The target was a DUF3168 domain-containing protein from Bacillaceae, or possibly one domain of it. Its binding site combined a helical surface, an exposed strand edge and neighbouring loops.

Target sequence: MTKLYDAQQAVFRCLKADNELRNSVTGVYDYVPDSTEFPYIVLGRVYSTPAPKTKTSEGETIEVTLDVWSTYKGKKETSDIVNLIKSALLSEEFEIDEADVIDQEIKSIEILEEDNELFHGTVVFEIILDME

Starting design, a 63-residue minibinder: SMEAFLERIAENYIEFEVIRAPETGHLQLIAEARIAGETRGWLYPEGSPEFKILLAKLKRAAQ

Backbone model:
Amino acid sequence: MTKLYDAQQAVFRCLKADNELRNSVTGVYDYVPDSTEFPYIVLGRVYSTPAPKTKTSEGETIEVTLDVWSTYKGKKETSDIVNLIKSALLSEEFEIDEADVIDQEIKSIEILEEDNELFHGTVVFEIILDME
Amino acid sequence: SMEAFLERIAENYIEFEVIRAPETGHLQLIAEARIAGETRGWLYPEGSPEFKILLAKLKRAAQ
């Protein structure tokens, strides 16, 4: 069975435990209703593909997208939160039950202004697993 | 379309599971399928449209 749930929960715990993020966002969510107060983080796309780097067992590449939403005028708040997400994820030594974490990295960061001063930050995070 | 994509997952599924996540209290649907010779996985939280649609299709496929 895929380790998607284990990875999603590990990312959730990492972000929710970070004190600077806790002081910077209203919450961290897996799915957000329309009326949630800004700024917040939501886990977007969570999916897996085969990991070509494993030689002795089936490996798994897990991609987790983190979306930041903010109405602060300008990119500063979104950028600060994205950088806090990056720091929290990169400082964490992820442990996934019954798997070896081969690699973890930030694949991309993007910050865009949507309409009417709504800002959207996207962090794409990748974990590569060798399954025991 | 979303429904066609989810149907393809259900028609080719290997395994699926529904787990309540303690961090959010939401049910999570985790599905694996073999598509084009590759094993792939998806996770959809309760509240997403994919959750309800895919779960219904998987249940029908599994009997």

All structures and outcomes here were computed predictions, and none was measured.

In the starting model, the binder's third strand paired with the target's strand at V46 and S48. Binder I19, Q28, I30 and L43 gathered around target Y5 in a helix, while binder E23, T24 and H26 faced target F12, R13 and D30. Each step made one mutation in the incumbent, the best design so far.

The first step, P22L, was predicted to destabilize the complex greatly. The binder's loop proline had only grazed target Y5 and Q9. With leucine the binder could not be placed reliably, so no new contacts were available to explain the loss.

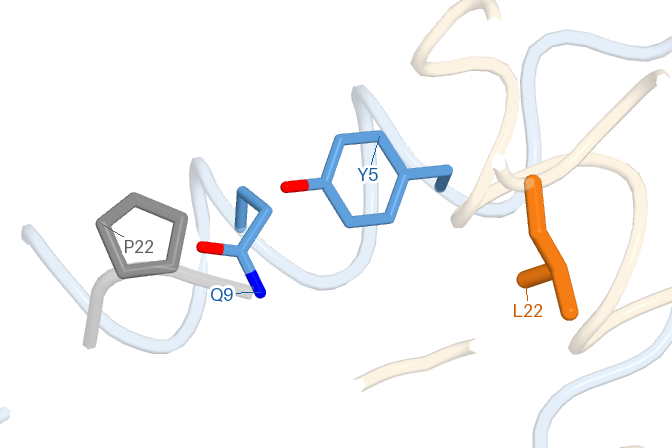
P22L laid onto the earlier pose beside target Y5 and Q9, with the old side chain gray, the new one orange and target residues blue. The close-ups each come from a single predicted structure, whose polar contacts are dashed; the text counts only contacts that most of the models share.

At the same position, P22E was predicted to stabilize the complex greatly and became the incumbent. Glancing contact gave way to backbone-mediated hydrogen bonds with target Y5 and Q9, and binder E23 gained others with target Q9 and K16. Since leucine had also removed the proline ring, something particular to glutamate, perhaps its polarity, seemed to suit this loop.

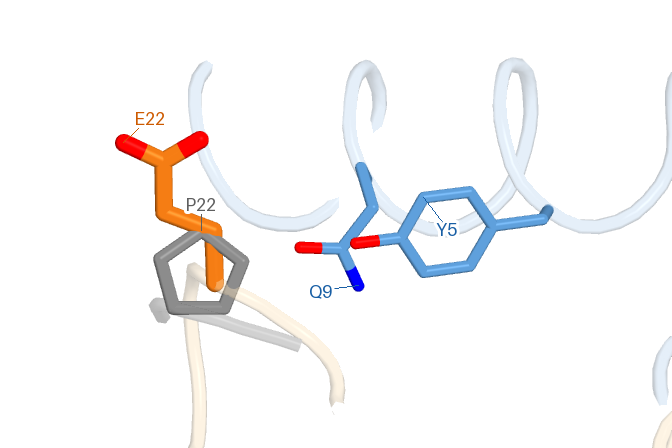
P22E with target Y5 and Q9.

S48L brought a large predicted destabilization. The binder's loop serine had lightly brushed target Y31, and the leucine variant had no dependable placement. The loop may have needed a small or polar residue, though so faint a contact could not establish why.

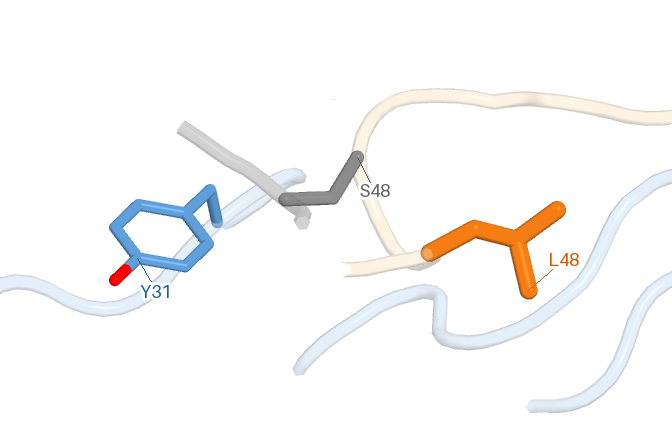
S48L laid onto the earlier pose, near target Y31.

Q28L, in the binder's second strand, left predicted stability about unchanged and was not kept. Leucine still lay against target Y5 but could not form glutamine's hydrogen bonds to target Q8 and D30. Those bonds were apparently dispensable, or were offset by new contacts from binder W42 to target Y47 and binder P45 to target Y31.

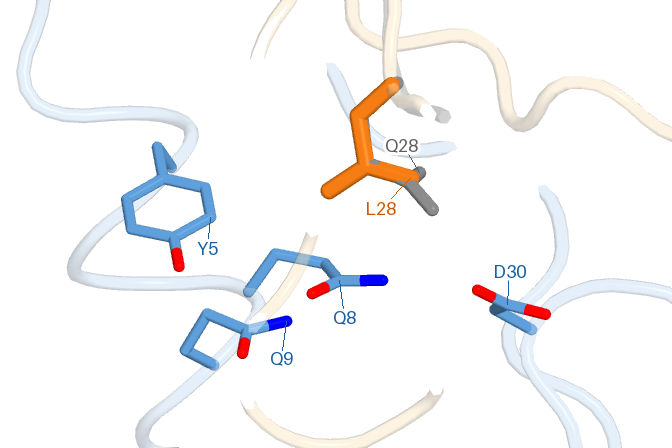
Q28L with target Y5, Q8, Q9 and D30.

In the first strand, I19F was predicted to destabilize the complex severely. Phenylalanine rested on target Y5 as isoleucine had, but binder E22 and E23 lost their hydrogen bonds to target Q9. The larger ring may have displaced the adjoining loop.

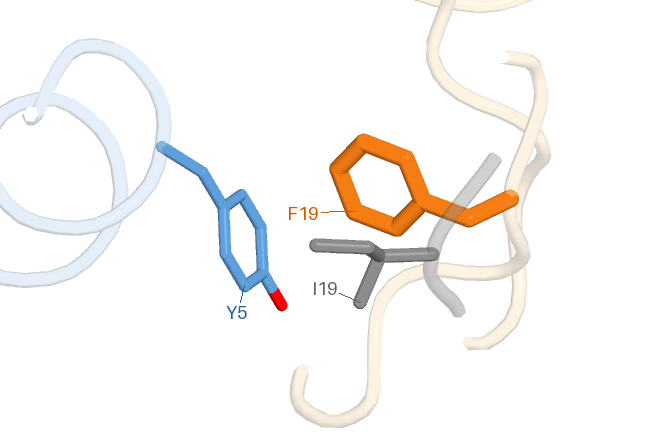
I19F with target Y5.

A36D made no appreciable difference to predicted stability, and the incumbent stayed. Neither residue at this binder loop position touched the target consistently, which probably explained why the added charge was tolerated.

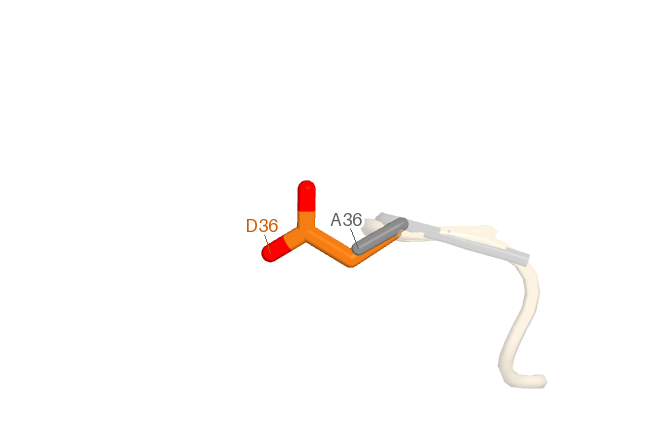
A36D, with no target residue close enough to draw.

With G47F, the model predicted a much less stable complex. The binder's loop glycine had made a backbone hydrogen bond with target Y31, whereas phenylalanine leaned against that residue instead. Binder E22 and E23 also lost bonds to target Q9 and K16, respectively. Glycine allows backbone angles that other residues resist, and this loop may have relied on them.

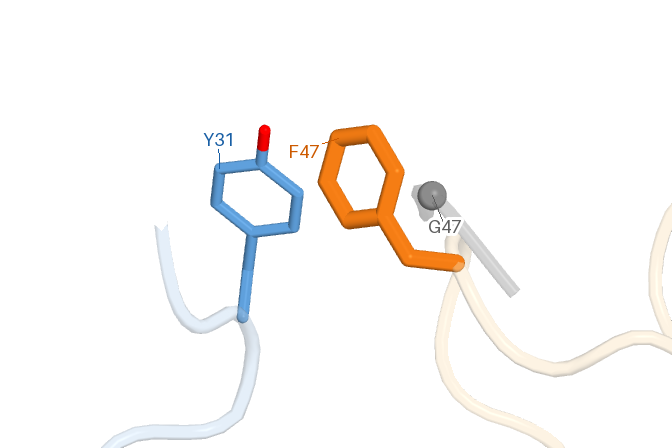
G47F with target Y31.

The charge reversal E23R was predicted to destabilize the complex sharply. The binder's loop glutamate had lain against target Q9, F12 and R13, with backbone-mediated bonds to Q9 and K16 and a salt bridge to K16. Arginine retained only the contact with F12 and R13 and brought its positive charge close to R13. Lost attraction and added repulsion were the likely causes.

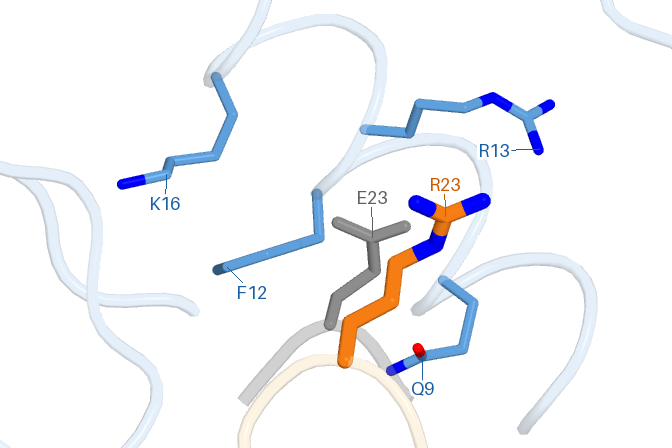
E23R with target Q9, F12, R13 and K16.

E15Q was essentially neutral for predicted stability and was not carried forward. Both side chains at this position in the first strand touched target M1, suggesting that the contact did not need a charge.

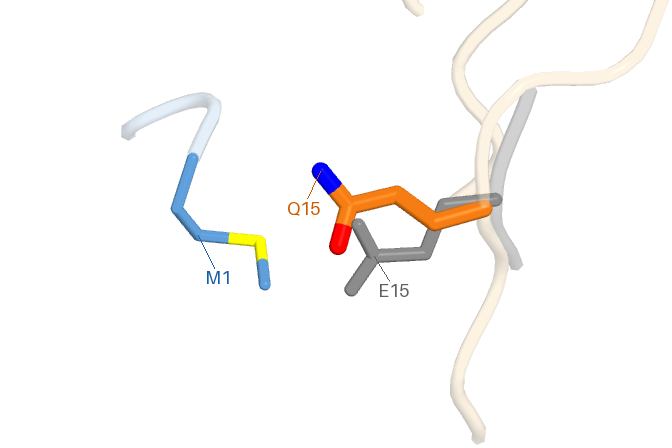
E15Q with target M1.

For E22T, the prediction was a strong destabilization. Glutamate's backbone-mediated bonds to target Y5 and Q9 gave way to a model with no trustworthy binding position. Threonine is polar but short, branched and uncharged, so polarity alone seemed insufficient here.

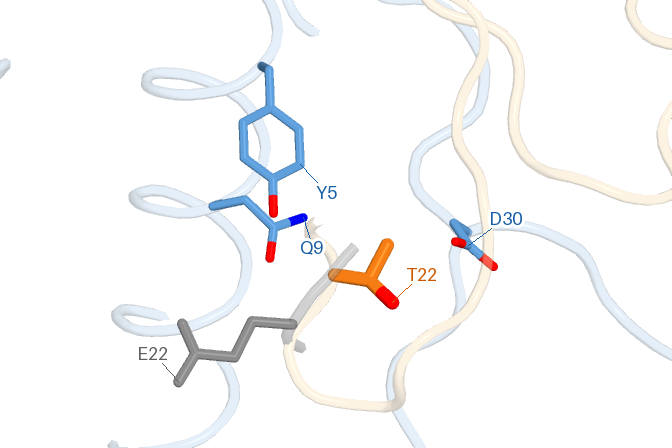
E22T laid onto the earlier pose, near target Y5, Q9 and D30.

L43A, in the third strand, was predicted to destabilize the complex heavily. Leucine had nestled among target L4, Y5, Q8 and V46. Alanine preserved the backbone pairing and contact with V46 but no longer reached the helix, and binder Q28 and I30 lost contact with target Y5 and L4, respectively. Strand pairing apparently needed the support of a buried hydrophobic side chain.

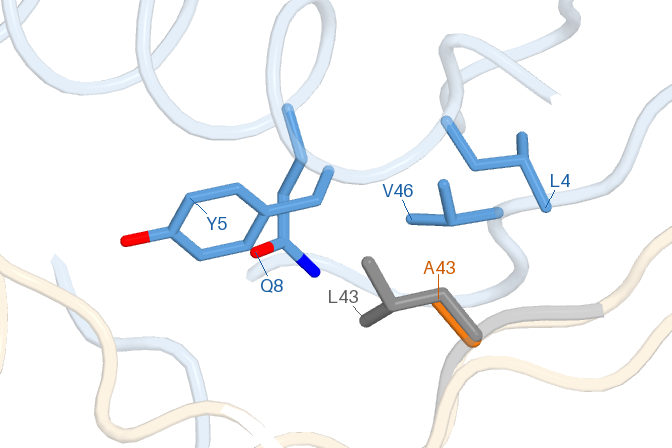
L43A with target L4, Y5, Q8 and V46.

A large predicted destabilization followed I19W. Tryptophan kept isoleucine's contact with target Y5, but binder E22 lost its hydrogen bond to that tyrosine. Both aromatic replacements had thus disturbed the nearby loop, which suggested limited room at binder position 19.

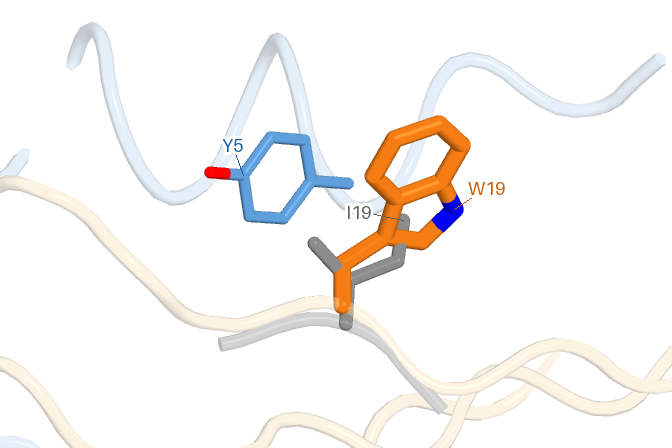
I19W with target Y5.

E17G was predicted to leave the complex far less stable. Glutamate in the first strand had touched target M1, and the glycine variant could not be positioned with confidence. That modest contact hardly accounted for the effect, but glycine is a poor strand former and may have loosened the binder's sheet.

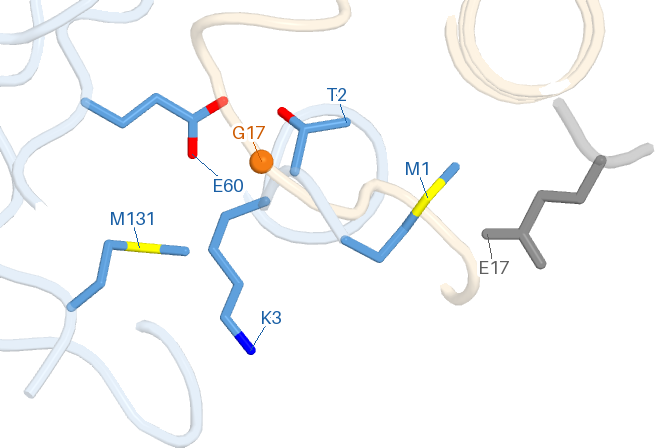
E17G laid onto the earlier pose, near target M1, T2, K3, E60 and M131.

E22F was predicted to destabilize the complex markedly. The model offered no reliable arrangement to replace glutamate's bonds with target Y5 and Q9. Together with proline, leucine and threonine, this result suggested a preference for a flexible, negatively charged side chain at binder position 22.

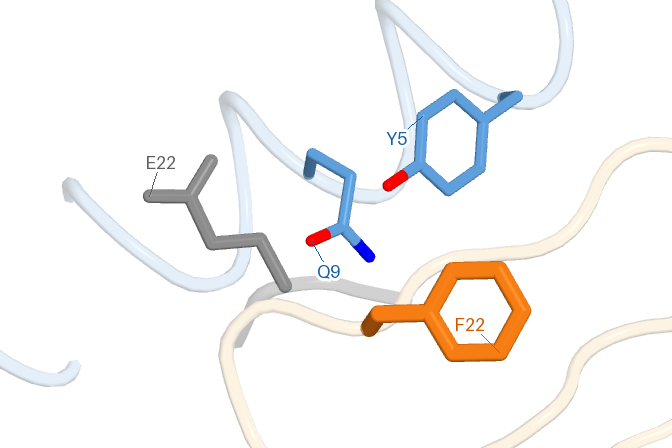
E22F laid onto the earlier pose, near target Y5 and Q9.

A31V, in the second strand, was predicted to stabilize the complex and joined P22E in the new incumbent. Neither alanine nor valine touched the target consistently. Elsewhere, binder H26 met target Y31 and binder R40 hydrogen-bonded to target Y47, while the bonds from binder E22 to target Q9 and binder E23 to target K16 disappeared. The R40 contact had also appeared in poorer variants, so the contacts gave no clear explanation. Valine favors strands and may have firmed up the binder's fold.

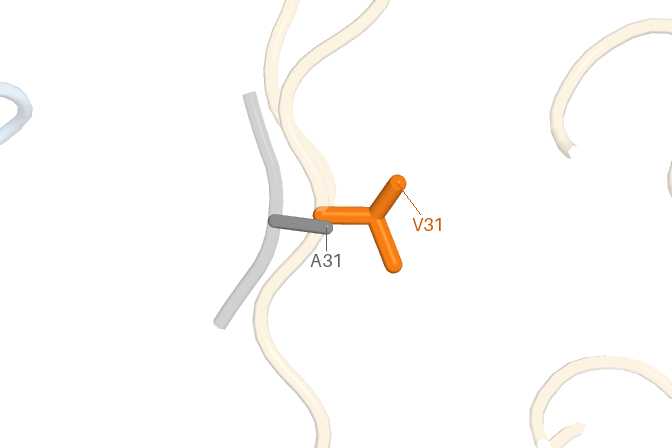
A31V, with no target residue within drawing range.

G41E, in the third strand, was predicted to destabilize the complex. Glutamate kept the backbone pairing with target S48, hydrogen-bonded to target T2 and touched target L4. However, it lost glycine's additional bond to S48 and approached the like charge of target E60, while binder E38 parted from target P50. Repulsion or crowding probably outweighed the new contacts.

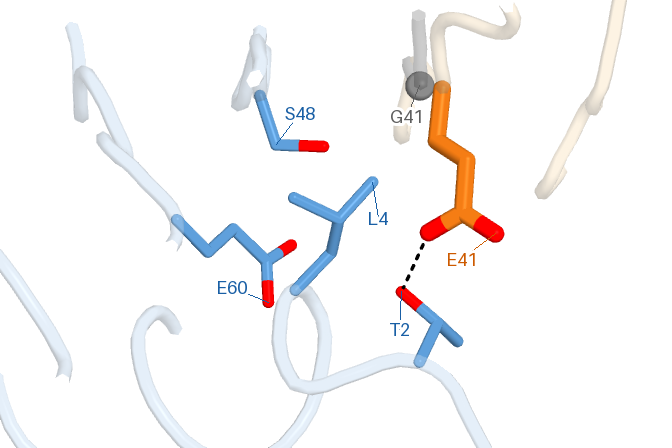
G41E with target T2, L4, S48 and E60.

E23Y produced a large predicted destabilization. Tyrosine still lay against target F12 and R13, but it gave up glutamate's contacts with target Q9 and replaced the salt bridge, now with R13, by a hydrogen bond. As with arginine, the result pointed to a need for negative charge.

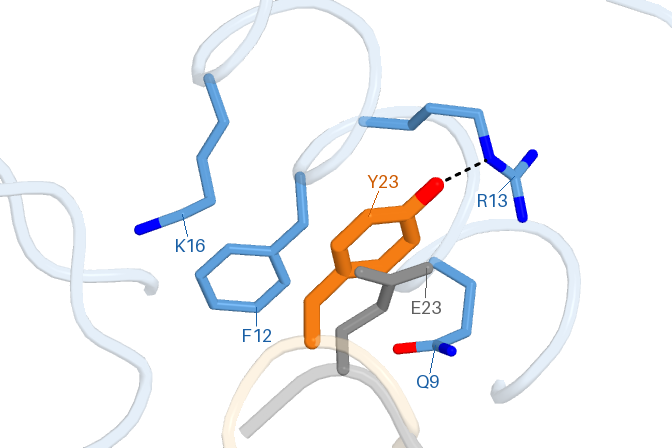
E23Y with target Q9, F12, R13 and K16.

The best design overall carried P22E/A31V. Its complex was predicted to be far more stable than the starting one, and its interface was modelled with confidence.

Final design: SMEAFLERIAENYIEFEVIRAEETGHLQLIVEARIAGETRGWLYPEGSPEFKILLAKLKRAAQ

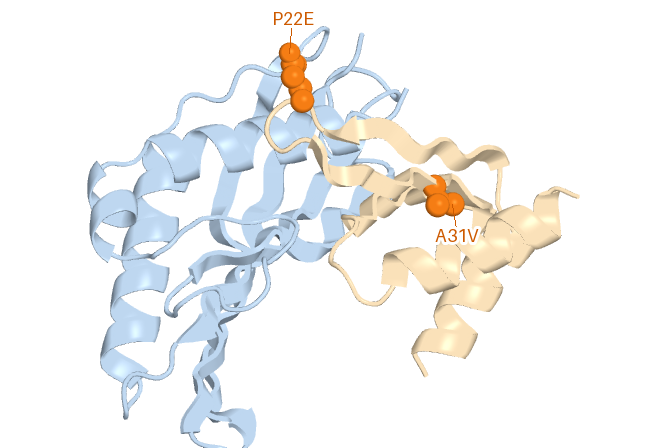
The whole final complex, with the target pale blue, the binder pale orange and the side chains changed from the start shown as orange spheres.

The predictions favored a binder that paired a strand with target V46 and S48 and anchored it with a substantial hydrophobic side chain, binder L43, among target L4, Y5, Q8 and V46. Along the target's helix, they favored a compact aliphatic residue at binder position 19 and glutamates at 22 and 23, the latter facing the positive patch of target R13 and K16. Valine was preferred to alanine at binder position 31, perhaps for the sake of the fold.

They also favored keeping binder G41, G47 and S48 small, whereas binder positions 15, 28 and 36 tolerated the changes tried. The features to avoid were aromatic bulk at binder position 19, loss of the acidic residues at 22 and 23, a shortened anchor at 43, glycine at strand position 17, and an acidic side chain near target E60.